User: How can a nanobody grip a site that combines exposed strand backbone, greasy side chains and charges of both signs? The target is large ribosomal subunit protein bL21 from unclassified Planctomycetota.

Target: MYAVVDINSRQYIVEEGQRLLVDLQQDSPGESVEFDRVLLLGGQDDGTVVGKPTIEGAKVVADIVDHQRLKKIQVRTYKRRKNFRRHKGHRQPMTEVQISKIVTP

Starting nanobody: QVQLQESGGGLVQAGGSLRLSCAASGSNTNFDYMDWDRQAPGKQRELVATISSGGSTDYADSVKGRFTISRDNAKNTVYLQMNSLKPEDTAVYYCNAERDYPGLMAGGYWGQGTQVTVSS

Advisor: Every structure and binding effect here is computed, not measured. The binder's CDR3 loop pairs its backbone with target Gln11, Ile13 and Arg19, while salt bridges reach target Glu15, Arg76 and Glu96. Each mutant edits the current lead, the best binder so far.

User: Does Gly103Arg weaken or strengthen the association?

Advisor: Neither, in the prediction, so the lead stays. Neither residue holds a steady target contact, though the pose shifts and binder Gln44 loses its hydrogen bond to target Lys71.

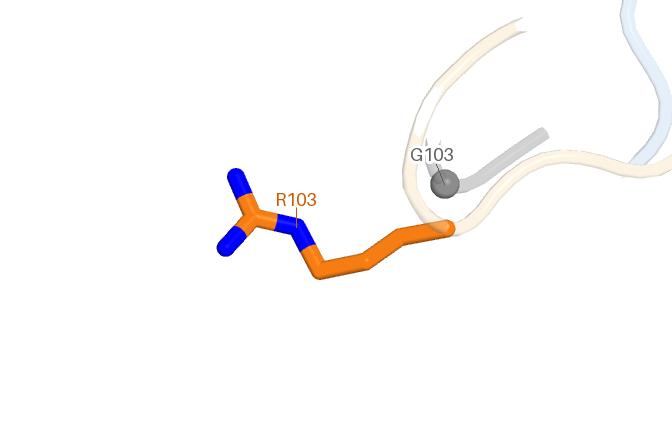
Gly103Arg, with the old residue gray and the new orange; target residues, blue in other close-ups, are too distant to appear. Each close-up shows one of several predicted models, with close polar atoms joined by dashes; the text follows the consensus of the predictions, so the two can differ.

User: How would Pro102Arg/Tyr109Phe fare?

Advisor: It is expected to fare worse than the current lead. Position 102 makes no steady contact either way. Phe109 still lies against target Gly17 and Gln18 but lacks the hydroxyl that bonded to target Glu15, and binder Leu104 leaves target Gln11. Neither edit can be blamed alone.

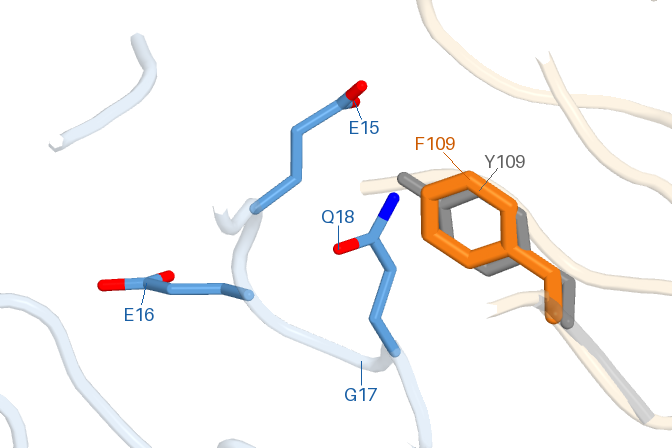
Tyr109Phe beside target Glu15, Gly17 and Gln18.

User: What is the verdict on Tyr101Trp/Ala106Thr/Tyr109Phe?

Advisor: Favourable: predicted binding rises, and this becomes the current lead. Ala106 only grazed target Ile13, whereas Thr106 hydrogen-bonds to its backbone. Trp101 keeps the packing against that isoleucine, and Phe109 again trades a hydrogen bond for packing on target Glu15. Threonine's new bond plausibly helps, but its share is not isolated.

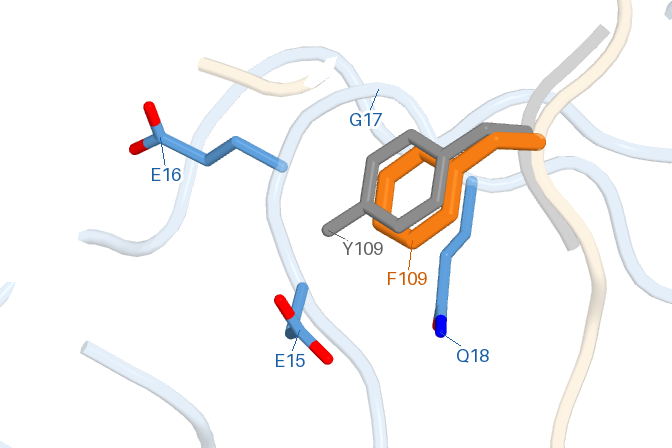
Tyr109Phe with target Glu15 through Gln18.

User: Does Leu104Ala/Gly107Asn tighten or loosen the modelled complex?

Advisor: It is predicted to loosen it greatly, leaving no reliable pose. Leu104 rested against target Val4, Gln11 and Ile13, while Gly107 skimmed target Ile13 and Gln18 through Leu20. Alanine may give up hydrophobic contact, and asparagine may crowd a narrow space.

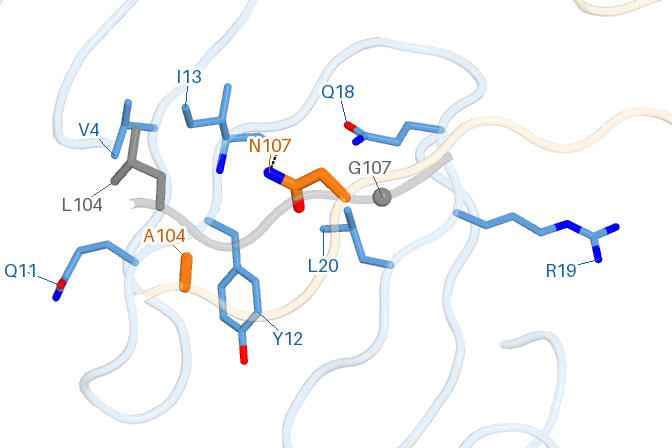
Leu104Ala/Gly107Asn among target Val4, Gln11, Ile13 and Leu20.

User: Does Leu104Phe/Phe109Met strengthen or weaken binding?

Advisor: It is predicted to weaken it. Phe104 keeps target Val4 and Ile13 but loses Gln11, while Met109 touches the same residues as the ring it replaces. A poorer fit at either position could be responsible.

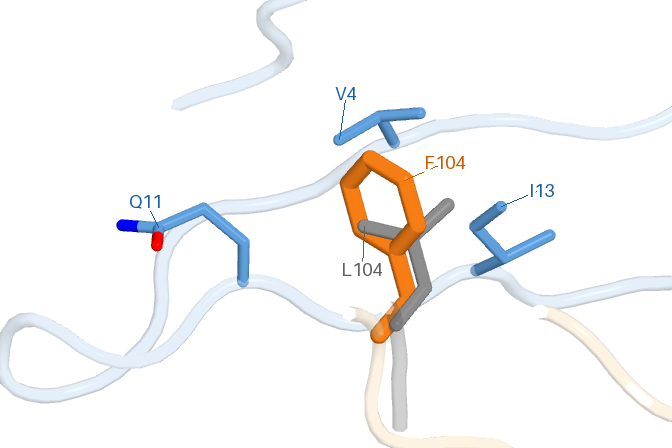
Leu104Phe beside target Val4, Gln11 and Ile13.

User: Were the binder to carry Asp58Ile/Tyr59Gly/Asp100Gln, how would it do?

Advisor: The prediction puts it on par with the current lead, which stays. Positions 58 and 59 have no lasting target contact before or after, and Gln100 gives up only a faint brush with target Arg80.

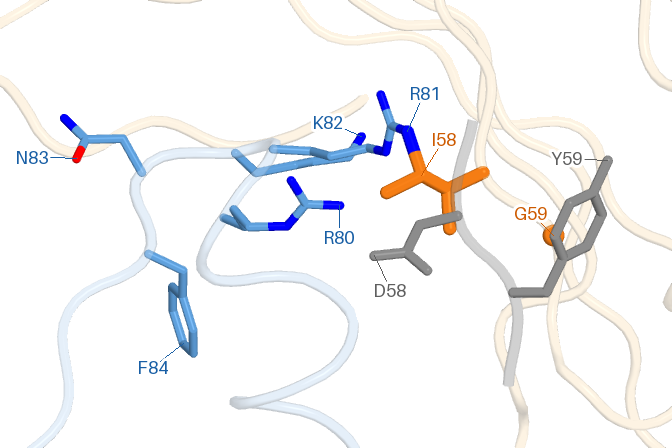
Asp58Ile/Tyr59Gly near target Arg80 through Phe84.

User: How do you judge Trp101Tyr/Thr106Gly/Phe109Tyr?

Advisor: Unfavourable; computed binding drops. Tyr101 still meets target Ile13 and Tyr109 regains its bond to target Glu15, but Gly106 has no hydroxyl for the target backbone. This fits a useful role for Thr106, although the aromatic changes may also count.

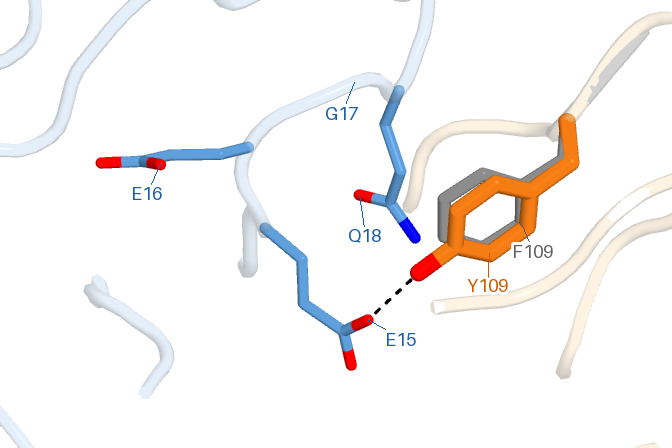
Phe109Tyr beside target Glu15, Gly17 and Gln18.

User: In the model, does Asp58Arg tighten or loosen the complex?

Advisor: Neither, so it is not kept. Neither side chain steadily engages the target, which may explain why reversing the charge matters so little. Binder framework contacts with target Lys71 and Ile73 disappear without evident cost.

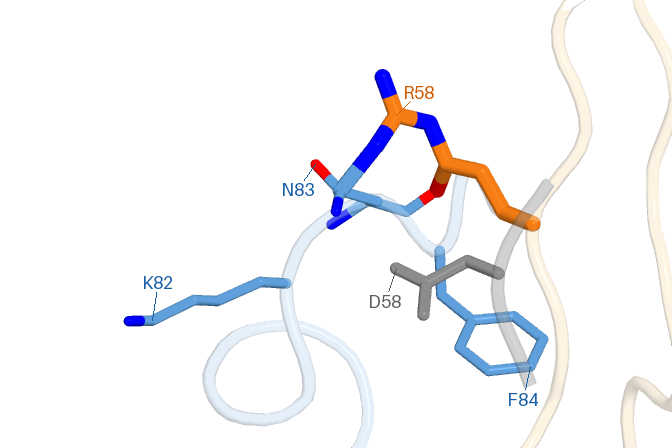
Asp58Arg near target Lys82, Asn83 and Phe84.

User: Is the association weaker or stronger with Arg99Trp/Trp101Thr/Phe109Met?

Advisor: Far weaker by prediction, with no trustworthy pose. The edits remove Arg99's salt bridge to target Glu15 and the rings covering target Ile13, Gly17 and Gln18. Any of these losses could contribute.

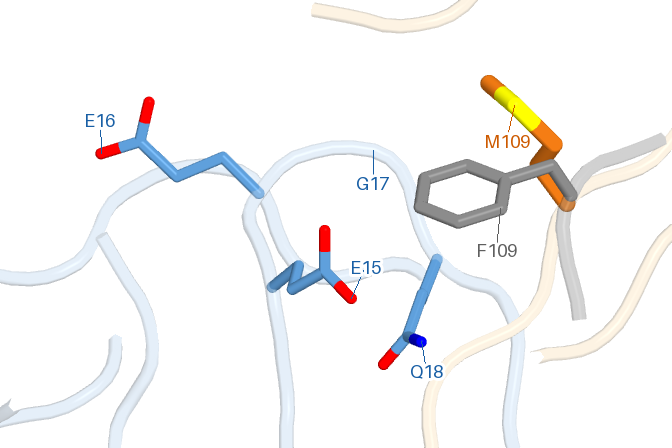
Phe109Met, overlaid on the lead's pose, with target Glu15 through Gln18.

User: How would Gly54Asp/Gly108Ser compare with the current lead?

Advisor: It is predicted to bind better, and both edits carry forward. Position 54 has no steady target partner either way, and Ser108 keeps glycine's backbone hydrogen bond with target Arg19. The contacts do not explain the gain, though serine might stiffen the paired backbone.

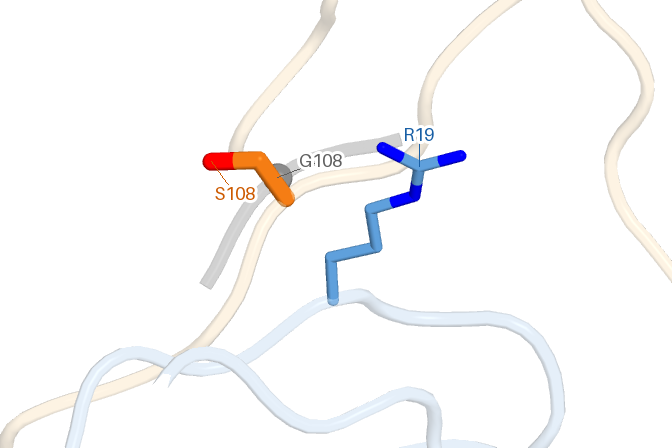
Gly108Ser beside target Arg19.

User: What verdict does Arg99Gln/Gly103Thr/Leu104Tyr get?

Advisor: Very unfavourable; predicted binding falls sharply and the pose becomes uncertain. Neutral glutamine cannot keep the salt bridge to target Glu15, and tyrosine may fit poorly where leucine met target Gln11 and Ile13. Gly103 hardly touched the target, but threonine could restrict the loop.

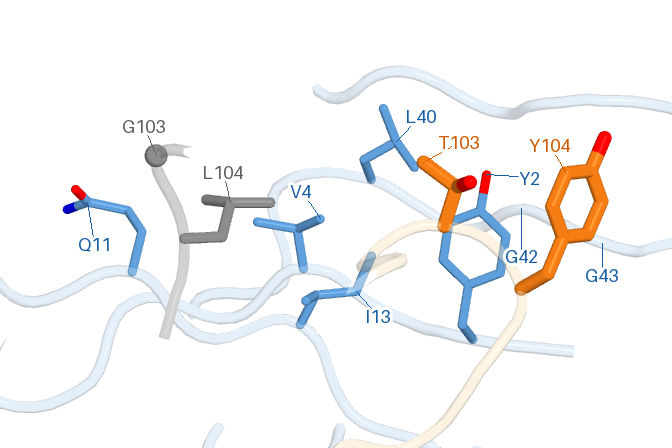
Gly103Thr/Leu104Tyr, overlaid on the lead's pose, near target Val4, Gln11 and Ile13.

User: Is the modelled complex tighter or looser with Asp58Glu/Ser108Pro?

Advisor: Much looser as modelled, with no dependable placement. Proline lacks an amide hydrogen and constrains the backbone, so it may break the pairing with target Arg19. However, Asp58 forms a salt bridge with target Arg80 in this lead, so lengthening it could matter too.

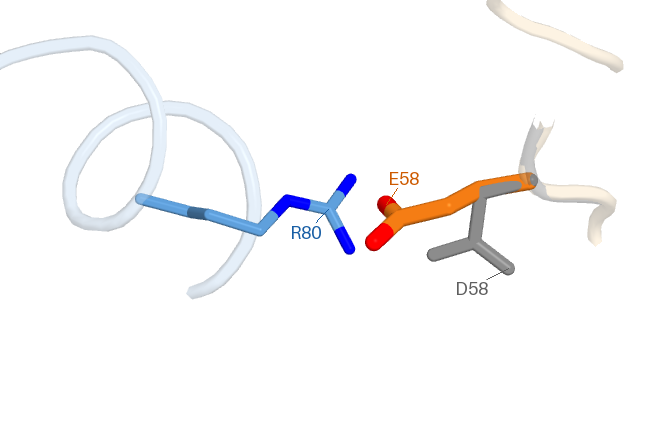
Asp58Glu, overlaid on the lead's pose, beside target Arg80.

User: Does Leu104Ala/Gly107Ala/Phe109Tyr weaken or strengthen the association?

Advisor: It weakens it severely in the prediction, and no clear pose emerges. Again the leucine against target Gln11 and Ile13 is shortened while Gly107 gains a side chain near the target strands. That pair seems the likelier cause, since Tyr109 allowed a defined pose earlier.

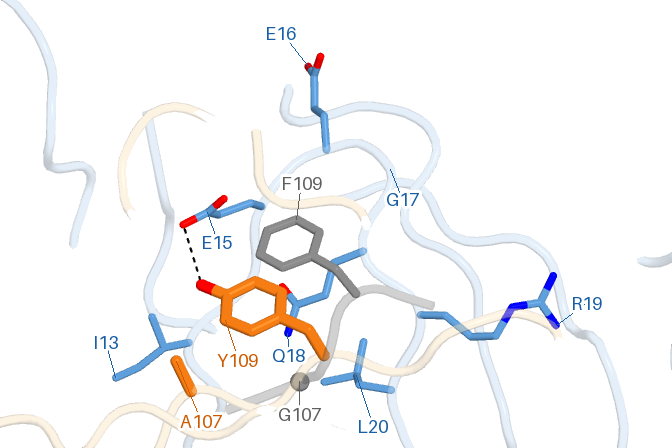
Gly107Ala/Phe109Tyr among target Ile13, Glu15, Gln18 and Leu20.

User: How would a binder with Asp35Asn fare?

Advisor: It is expected to fare better, and it becomes the current lead. Asp35 had a salt bridge with target Arg81, whereas Asn35 merely brushes target Arg76. As the pose shifts, binder Asp37 gains a salt bridge to target Arg76, and binder Glu98 gains one to target Arg80. Removing one charge may let the remaining acids pair more favourably.

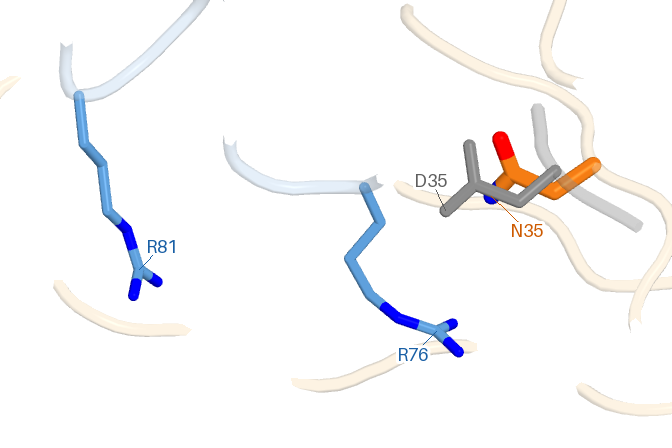
Asp35Asn near target Arg76 and Arg81.

User: What is your verdict on Tyr33Glu/Thr106Ala?

Advisor: Strongly unfavourable; expected binding plunges, without a credible pose. Tyr33 lay against target Arg80, and Thr106 both touched target Ile13 and bonded to its backbone. Glutamate removes the ring and alanine the hydroxyl, so either could be at fault.

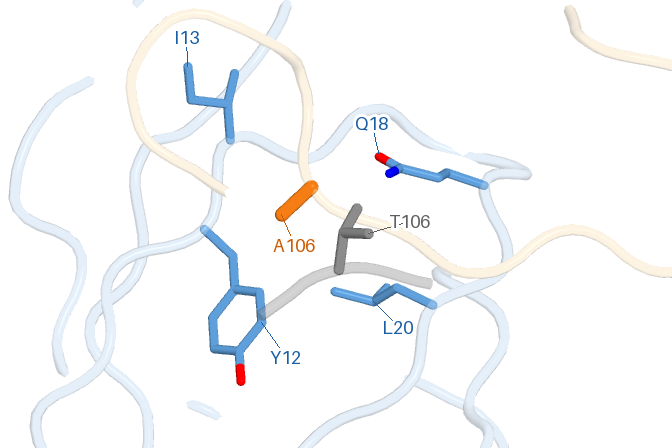
Thr106Ala beside target Tyr12, Ile13, Gln18 and Leu20.

User: Does Thr106Ser/Gly107Asn tighten or loosen the computed complex?

Advisor: The computed complex loosens drastically, and the binder has no convincing placement. Serine keeps a hydroxyl but loses the methyl group that may pack against target Ile13. Asparagine again adds bulk where glycine skimmed the target strands, possibly disrupting their pairing with the binder.

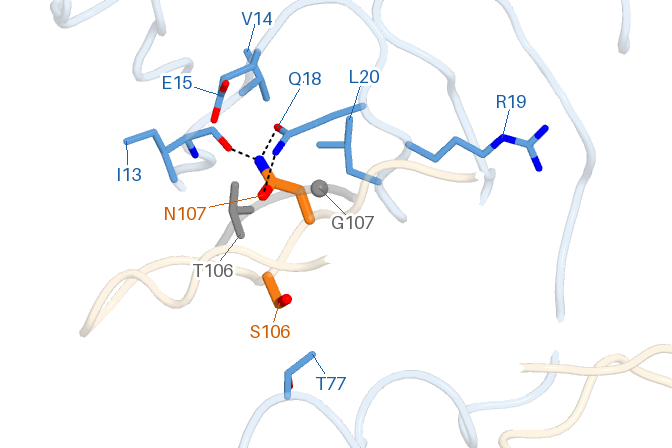
Thr106Ser/Gly107Asn among target Ile13, Gln18, Arg19 and Leu20.

User: Which design comes out best?

Advisor: The one carrying Asp35Asn/Gly54Asp/Tyr101Trp/Ala106Thr/Gly108Ser/Tyr109Phe. It is predicted to bind far better than the start, with a confidently modelled interface.

Final nanobody: QVQLQESGGGLVQAGGSLRLSCAASGSNTNFDYMNWDRQAPGKQRELVATISSDGSTDYADSVKGRFTISRDNAKNTVYLQMNSLKPEDTAVYYCNAERDWPGLMTGSFWGQGTQVTVSS

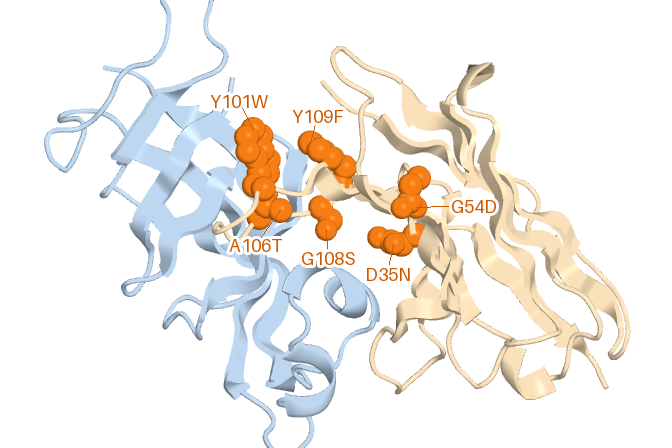
The final complex, with the target pale blue, the binder pale orange and side chains changed from the start as orange spheres.

User: What does this target want from a binder?

Advisor: The predictions favour a CDR3 that pairs with the target's backbone: binder Met105 with target Gln11 and Ile13, and binder Ser108 with target Arg19. Around that, they favour threonine at 106 to bond with target Ile13, leucine at 104, aromatic rings at 101 and 109, and arginine at 99 facing target Glu15. Target Arg76 and Arg80 suit binder acids at 37 and 98, a neutral residue at 35 and tyrosine at 33.

They argue against side chains at binder 107, proline at 108, resizing Leu104, trimming Thr106 and removing Arg99's charge, although each of these warnings comes from mutants with several edits.